# Side-chain chemistry at the interface of a minibinder and a viral minor tail protein

This site on a viral minor tail protein posed two chemical problems at once. An exposed strand edge offered backbone groups in need of hydrogen-bond partners, while nonpolar side chains from the surrounding strands, loops and helix needed cover from water. A 67-residue minibinder built around five strands was mutated against this surface, and each variant was compared with the running best. All structures and changes in binding came from computational prediction, and none was measured.

Target sequence: MSVSINIGHTPNYATVYVGSLRLEFSYQTVIAFYGPDDSAVSVNAWGPTTGKHLNRVDGGDKANRVERDEFTRRLDAQLSKIGLS

Starting binder sequence: EVVYEYEKRLNINDLTIIFYFDSNGNLVRVELYDKKKDRIVKRARILSAKKFKDGSISIKIDLKDIQ

The predicted pose of the binder on its target:
């Protein structure tokens, strides 16, 4: 199957599904993942535009967001489960 | 070999999804680059893609191994 897509500009917000793993991106950075048996939303370690993207993801539920080191470890575990790490 | 005009990159820990576009803005290749191995490890087949009015995108991909 081939798909033609013209995005024209650097996307500010992107959702990418890689098999059973759903990923949300603010600019070039993954800020949320939803894997086979774990999911998480990152704390905002950037600026206000990423804050808006994070609010779009979880409705502003900051208390349940995950520090970047933990987020990275848990995402790596999900990547491993689908054969990407 | 694919002829392309520019690329966009999305980072997933030590992996990078690289989107390649021709001069018309058409997506012509998607690859997964592994920073630790310093090589392309997968080529993606694009299953669906959508661009929204606000400029956001949604892409589904299927990956296959490459050497």
């Amino acid at each position: 199957m081939s798909v033609s897509i013209n995005i024209g500009h650097t996307p500010n917000y992107a959702t990418v599904y890689v098999g059973s793993l759903r990923l949300e991106f603010s600019y070039q950075t993954v800020i949320a993942f939803y894997g086979p048996d774990d999911s998480a939303v990152s704390v905002n370690a950037w600026g206000p535009t990423t804050g808006k993207h994070l609010n779009r993801v979880d409705g502003g539920d900051k208390a349940n967001r995950v520090e970047r080191d933990e987020f990275t470890r848990r995402l790596d575990a999900q990547l491993s489960k689908i054969g990407l790490s | 070999e694919v002829v392309y005009e520019y690329e966009k990159r999305l980072n997933i820990n030590d992996l990078t999804i690289i989107f390649y576009f021709d001069s018309n803005g058409n997506l012509v290749r998607v690859e997964l680059y592994d920073k630790k191995k310093d090589r392309i490890v997968k080529r993606a087949r694009i299953l669906s893609a959508k661009k929204f009015k606000d400029g956001s995108i949604s892409i589904k991909i299927d990956l296959k191994d490459i050497q």

In the starting model, the binder's fifth strand paired with target residues Tyr13, Thr15 and Tyr17. Other binder side chains lay against the target's N-terminal segment at Ile5 and Ile7, and against a nonpolar patch that included Leu75, Leu79 and Leu84.

## Variant 1: Leu15Trp and Gly25Thr

Leu15Trp with Gly25Thr was strongly disfavored by the calculation. Binder Leu15, in the second strand, had rested against target Leu79 and Leu84. Tryptophan kept Leu84 and hydrogen-bonded to its backbone, but lost Leu79. Loop residue Gly25 had grazed the target from Ile5 to Ile7, whereas threonine made no lasting contact, and the binder shifted. A bulky indole or a stiffer loop could each have been responsible. Neither mutation was kept.

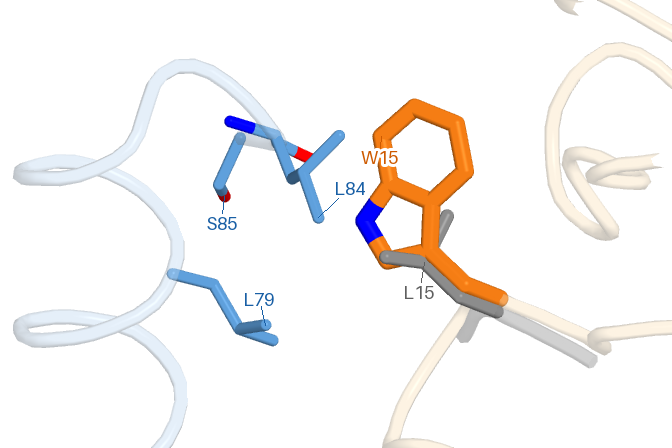
Leu15Trp is shown with target Leu79, Leu84 and Ser85, with the old side chain in gray, the new one in orange and target residues in blue. Dashes in these pictures mark polar contacts in a single prediction; a bond that most other predictions lack is treated as absent in the text.

## Variant 2: Asn13Gln and Ile57Lys

This pair was predicted to be damaging. Like the asparagine, binder Gln13 touched target Thr72 and Leu75, and it also reached Leu79 and hydrogen-bonded to Asp76. In the fifth strand, however, Ile57 had contacted target Ile7, Pro11 and Ala14 and paired with the backbone of Tyr13 and Thr15. Lysine only skimmed the N-terminal segment in an altered pose. A charge in that nonpolar pocket was the likelier cause, though it was not tested alone. The pair was discarded.

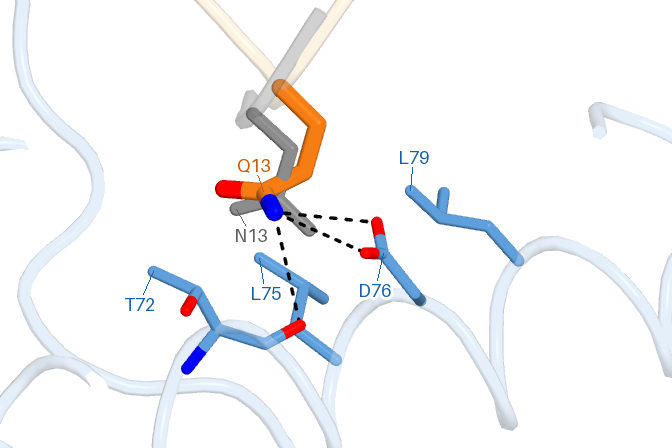
Asn13Gln is shown with target Thr72, Leu75, Asp76 and Leu79.

## Variant 3: Ile17Leu and Asp62Glu

The calculation favored Ile17Leu with Asp62Glu, and this variant became the running best. Binder Ile17, in the second strand, had lightly touched target Val16 and Val18, and leucine brushed only Val16. Neither acid at position 62 engaged the target steadily. The contacts did not explain the gain, which may have reflected a better fit within the binder itself.

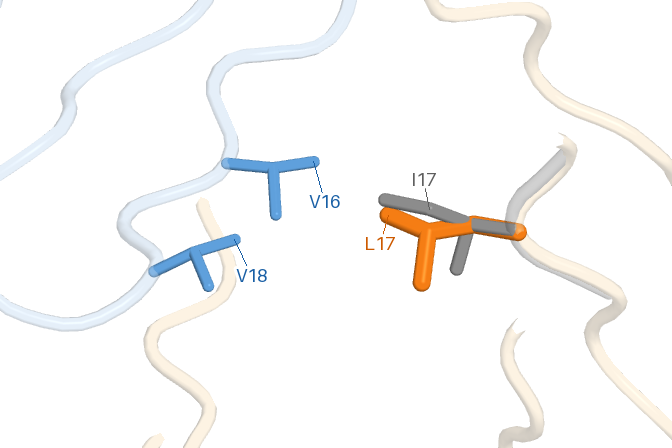
Ile17Leu is shown with target Val16 and Val18.

## Variant 4: Ile61Gly

Ile61Gly was predicted to be tolerated, with no clear gain, and was not kept. Binder Ile61 had covered target Val16 and Val18 and paired with the backbone of Tyr17. Glycine paired with target Val3 instead, in a different pose where binder Phe19 met target Ile5. New contacts may have offset the lost ones, so the result did not show that the original arrangement could do without isoleucine.

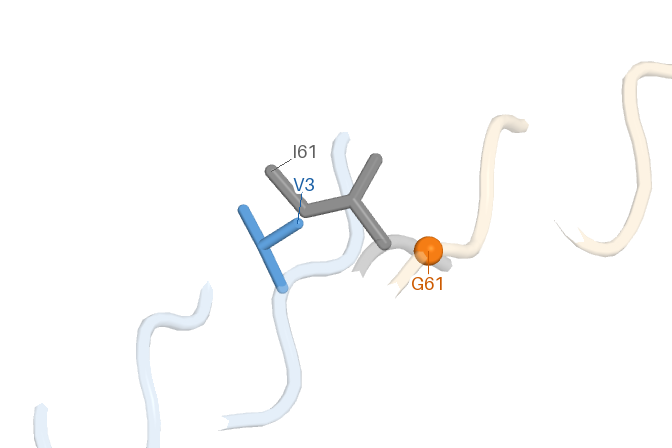
Ile61Gly is shown with target Val3, with the old binder laid onto the new pose.

## Variant 5: Leu15Pro

Leu15Pro was disfavored by the calculation and dropped. Proline scarcely reached target Leu79 and Leu84, which leucine had covered, and binder Leu32 also lost its contact with Leu84. Proline is short and lacks the amide hydrogen used in strand pairing. Together with the tryptophan variant, this suggested that the patch suited a medium-sized aliphatic side chain.

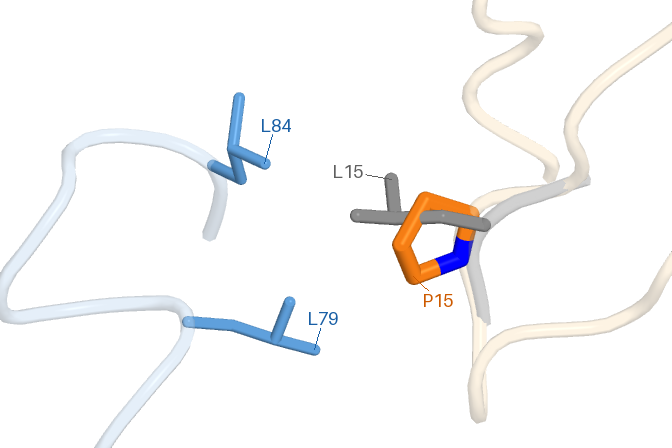
Leu15Pro is shown with target Leu79 and Leu84.

## Variant 6: Tyr6Ile and Leu17Lys

Tyr6Ile with Leu17Lys was predicted to be severely damaging. Binder Tyr6, in the first strand, had made only glancing contact with target Gly8, as had Leu17 with target Val16. The variant could not be placed reliably on the target, so its contacts could not be interpreted. Losing an aromatic ring or introducing a charge might have disturbed the binder's own packing. Both mutations were rejected.

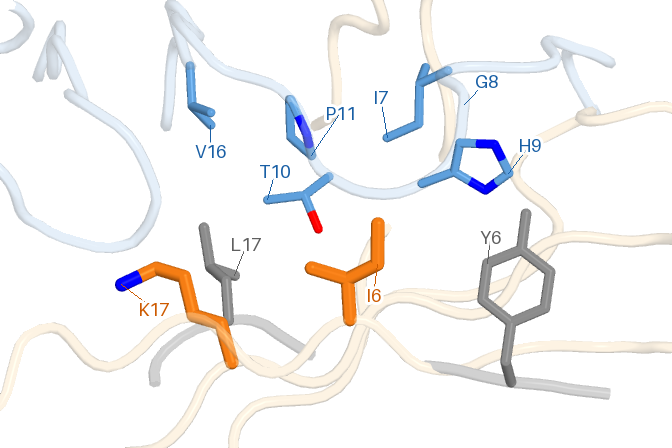
Tyr6Ile and Leu17Lys are laid onto the earlier design's pose, beside target Ile7 through Pro11 and Val16.

## Variant 7: Lys42Phe

The calculation heavily disfavored Lys42Phe, and lysine stayed. From the binder's fourth strand, Lys42 had lain against target Leu84. Phenylalanine met target Met1 instead as the binder moved, and the salt bridge from binder Asp54 to target Arg56 was lost. Lysine can offer its methylene groups to a nonpolar partner while its charge remains in water, a role that a rigid ring may have been unable to fill.

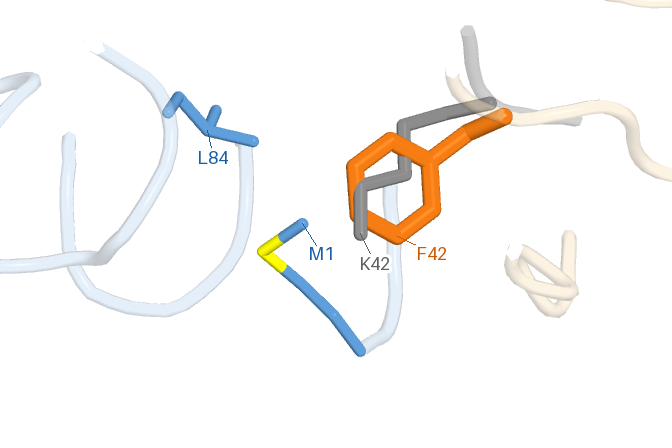
Lys42Phe is shown with target Met1 and Leu84.

## Variant 8: Asn24Met

Asn24Met was predicted to be essentially neutral and was not adopted. This binder loop position had no persistent target contact in the running best, and methionine added none. With no partner to cover, the extra nonpolar surface apparently contributed nothing.

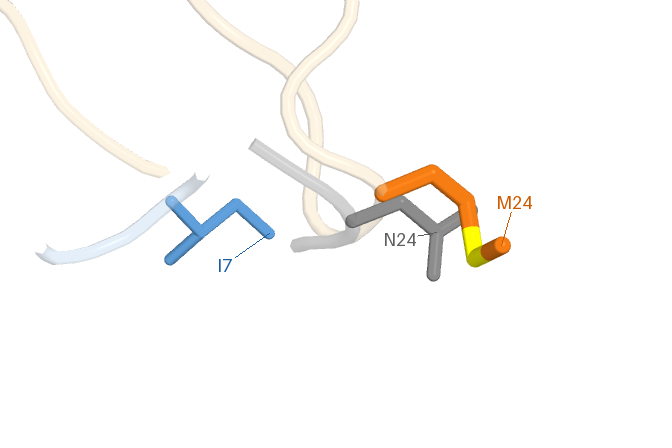
Asn24Met is shown with target Ile7.

## Variant 9: Leu27Tyr and Ile57Leu

The two mutations together were predicted to be tolerated. Tyrosine at binder loop position 27 lay against target Ile5, as leucine had. Binder Leu57 no longer touched target Ala14, but retained Ile7, Pro11 and the backbone pairing with Tyr13 and Thr15. Both replacements seemed to preserve enough nonpolar contact, but they brought no advantage and the running best stood.

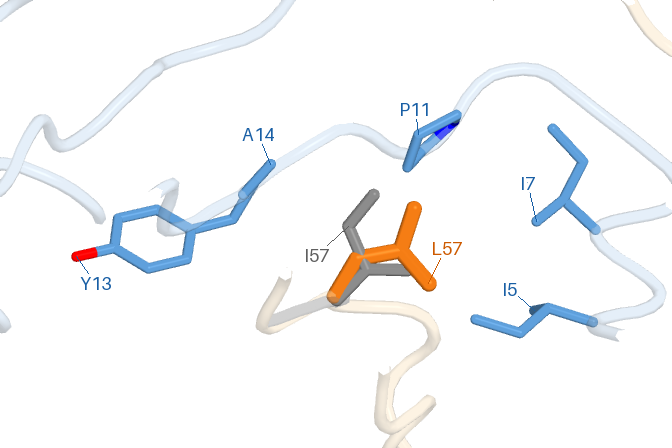
Ile57Leu is shown with target Ile5, Ile7, Pro11, Tyr13 and Ala14.

## Variant 10: Ile46Tyr

Ile46Tyr was predicted to be damaging and was set aside. Binder Ile46, in the fourth strand, had contacted target Val3, while tyrosine found no steady partner. The pose changed, separating binder Phe21 from target Ile7 and binder Ala49 from target Ile5. The larger, more polar ring probably fitted poorly beside the target's N-terminal segment.

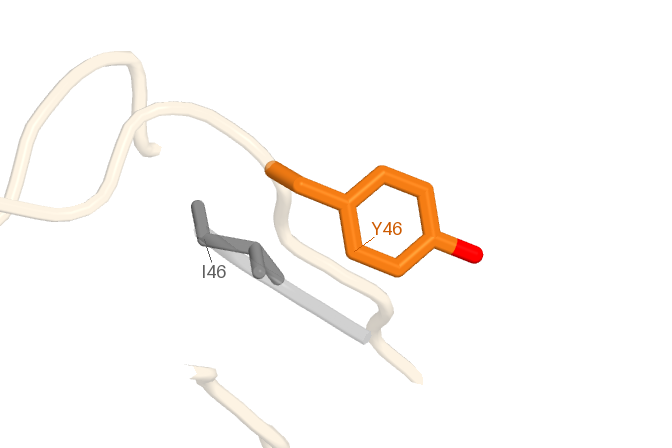
Ile46Tyr is shown with the old binder laid onto the new pose and no target residue near enough to draw.

## Variant 11: Leu17Lys and Phe21Tyr

This combination was strongly disfavored by the calculation and was not retained. Binder Leu17 had brushed target Val16 and Phe21 had rested on target Ile7, but the variant yielded no trustworthy pose. Both variants containing Lys17 behaved this way, which suggested that position 17 needed to stay nonpolar. Each carried a second mutation, however, and the new hydroxyl at position 21 might have contributed here.

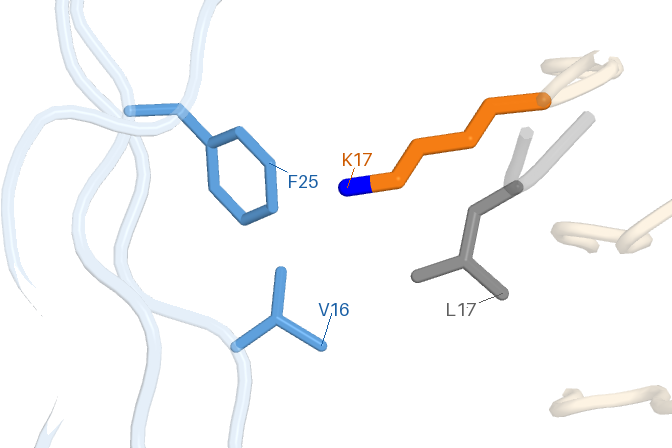
Leu17Lys is laid onto the earlier design's pose, beside target Val16 and Phe25.

## Variant 12: Glu62Asp

The calculation was indifferent to Glu62Asp, so glutamate remained. Neither side chain at this fifth-strand binder position had a stable contact with the target. Because the reversion left Ile17Leu as the only difference from the start, it pointed to leucine as the source of the earlier predicted gain.

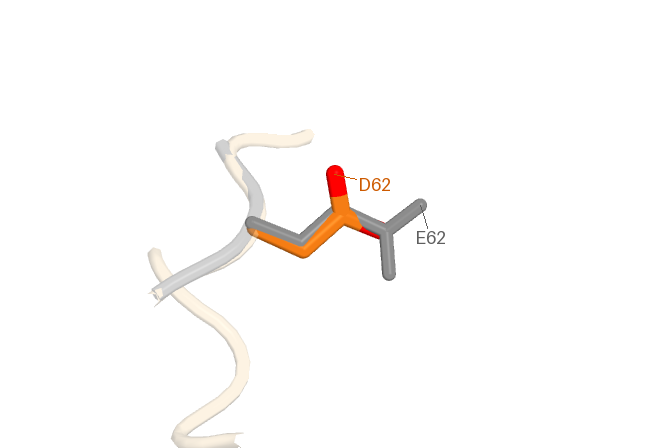
Glu62Asp is shown with no target residue near enough to draw.

## Variant 13: Phe21Leu

Phe21Leu was predicted to be advantageous and was carried forward in a new running best. Leucine preserved the contact between the binder's second strand and target Ile7. In the adjoining loop, the backbone of binder Asn24 gained a hydrogen bond to target Asn6, and Gly25 paired with the backbone of target Ile7. The smaller side chain plausibly let the loop and the target's N-terminal segment settle closer together.

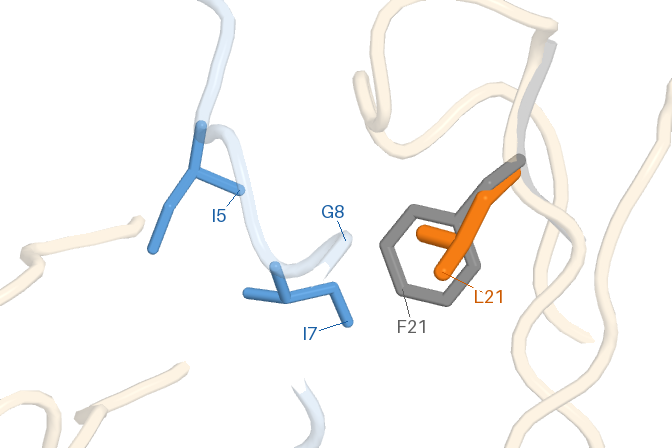
Phe21Leu is shown with target Ile5, Ile7 and Gly8.

## Variant 14: Lys60Leu

A large penalty was predicted for Lys60Leu, which was rejected. Binder Lys60 had lain along target Tyr17, across the paired strands. Leucine contacted target Ser4 in a shifted pose, and binder Phe19 and Leu21 both left target Ile7. Lysine's long, flexible chain probably suited the tyrosine ring better than a shorter, branched one did.

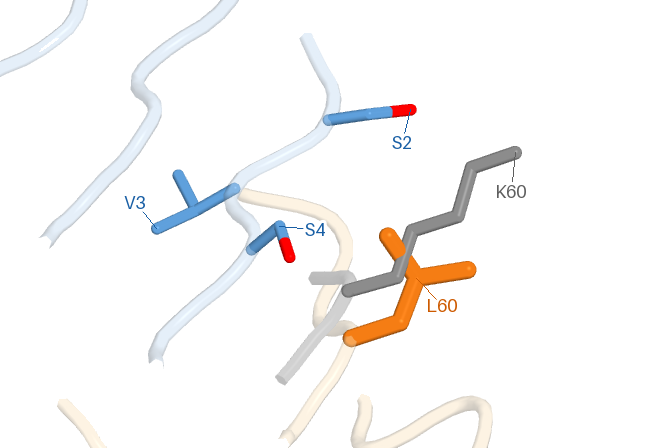
Lys60Leu is shown with target Ser2, Val3 and Ser4, with the old binder laid onto the new pose.

## Variant 15: Ile61Gly

In the background containing Leu21, Ile61Gly was disfavored by the calculation and was not kept. As before, the binder gave up target Val16, Val18 and Tyr17 at this position and paired with Val3. This time the move also cost the hydrogen bond from binder Asn24 to target Asn6, along with the contacts of binder Phe19 and Leu21 with target Ile7. The improved interface may simply have had more to lose.

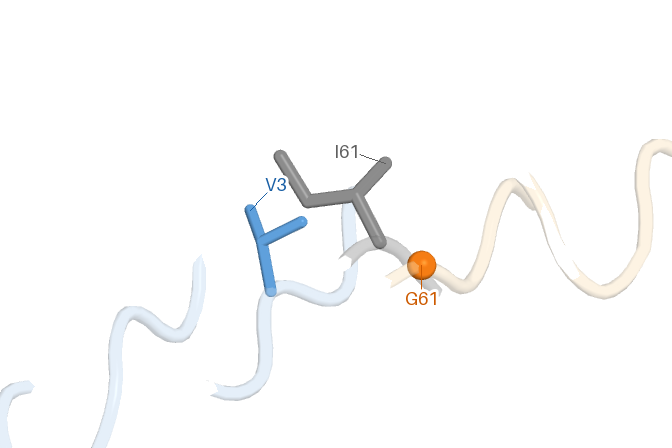
Ile61Gly is shown with target Val3, with the old binder laid onto the new pose.

## Variant 16: Leu21Phe and Ile57Met

Leu21Phe with Ile57Met was predicted to be highly damaging, and neither was retained. The binder moved, leaving Phe21 without a steady contact and Met57 only grazing target Ile7. The backbone pairing at position 57 and the loop's hydrogen bonds to target Asn6 and Ile7 disappeared. Since earlier designs had held their pose with Phe21, methionine probably contributed, perhaps by filling the pocket less well than a branched side chain.

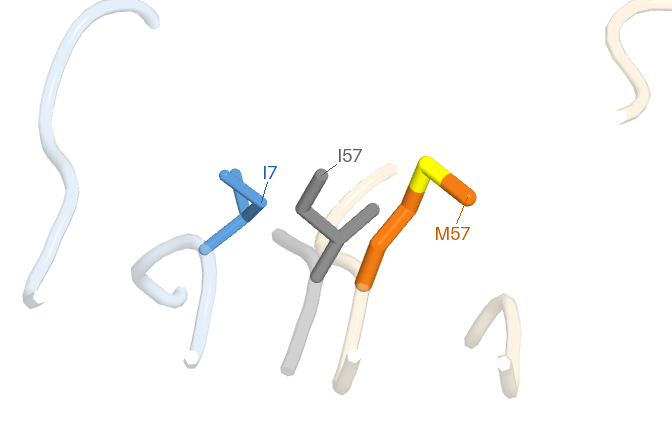
Ile57Met is shown with target Ile7, with the old binder laid onto the new pose.

## Variant 17: Ser58Asn and Lys60Leu

The calculation disfavored Ser58Asn with Lys60Leu, and the running best was unchanged. Binder Asn58, like serine, made only marginal contact with target Thr15 and Tyr17. Leu60 stayed against Tyr17 this time, and the penalty was smaller than for Lys60Leu alone. The contacts did not account for the loss, but both results suggested that touching Tyr17 was not all that lysine provided.

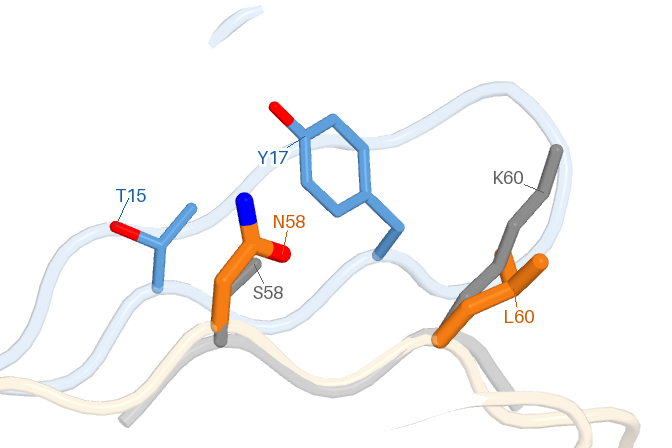
Ser58Asn and Lys60Leu are shown with target Thr15 and Tyr17.

## The final design

The best design overall was variant 13, which carried Ile17Leu, Phe21Leu and Asp62Glu. It was strongly favored over the start by the calculation, and its interface was predicted with confidence.

Final binder sequence: EVVYEYEKRLNINDLTLIFYLDSNGNLVRVELYDKKKDRIVKRARILSAKKFKDGSISIKIELKDIQ

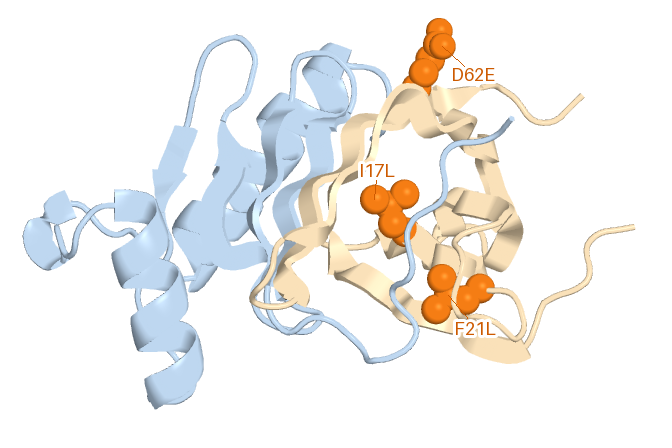
The whole final complex is shown with the target in pale blue, the binder in pale orange and the side chains that differ from the start as orange spheres.

## What the predictions favored at this site

The predictions favored a binder strand paired with target Tyr13, Thr15 and Tyr17 through positions 57, 59 and 61. Position 57 suited isoleucine or leucine against target Ile7 and Pro11, position 61 suited isoleucine over target Val16 and Val18, and position 60 suited lysine beside Tyr17.

On one flank, binder Leu21, Ile46 and the loop around Gly25 met the target's N-terminal segment, with leucine preferred to phenylalanine at position 21. On the other, binder Leu15 and Lys42 covered target Leu84, with Leu15 also reaching Leu79. Leucine was favored at position 17 despite little direct contact. Binder Ile12 and the salt bridge from Asp54 to target Arg56 also featured in the final model, but were never mutated.

The calculations argued against aromatic rings at binder positions 42 and 46, proline at 15, leucine at 60 and, in the improved interface, glycine at 61. Tryptophan at 15, lysine at 17, and lysine or methionine at 57 were also suspect, although each was tested only alongside another mutation. Overall, the predictions favored moderately sized aliphatic side chains at the nonpolar patches, with the backbone pairing and the flanking lysines left intact.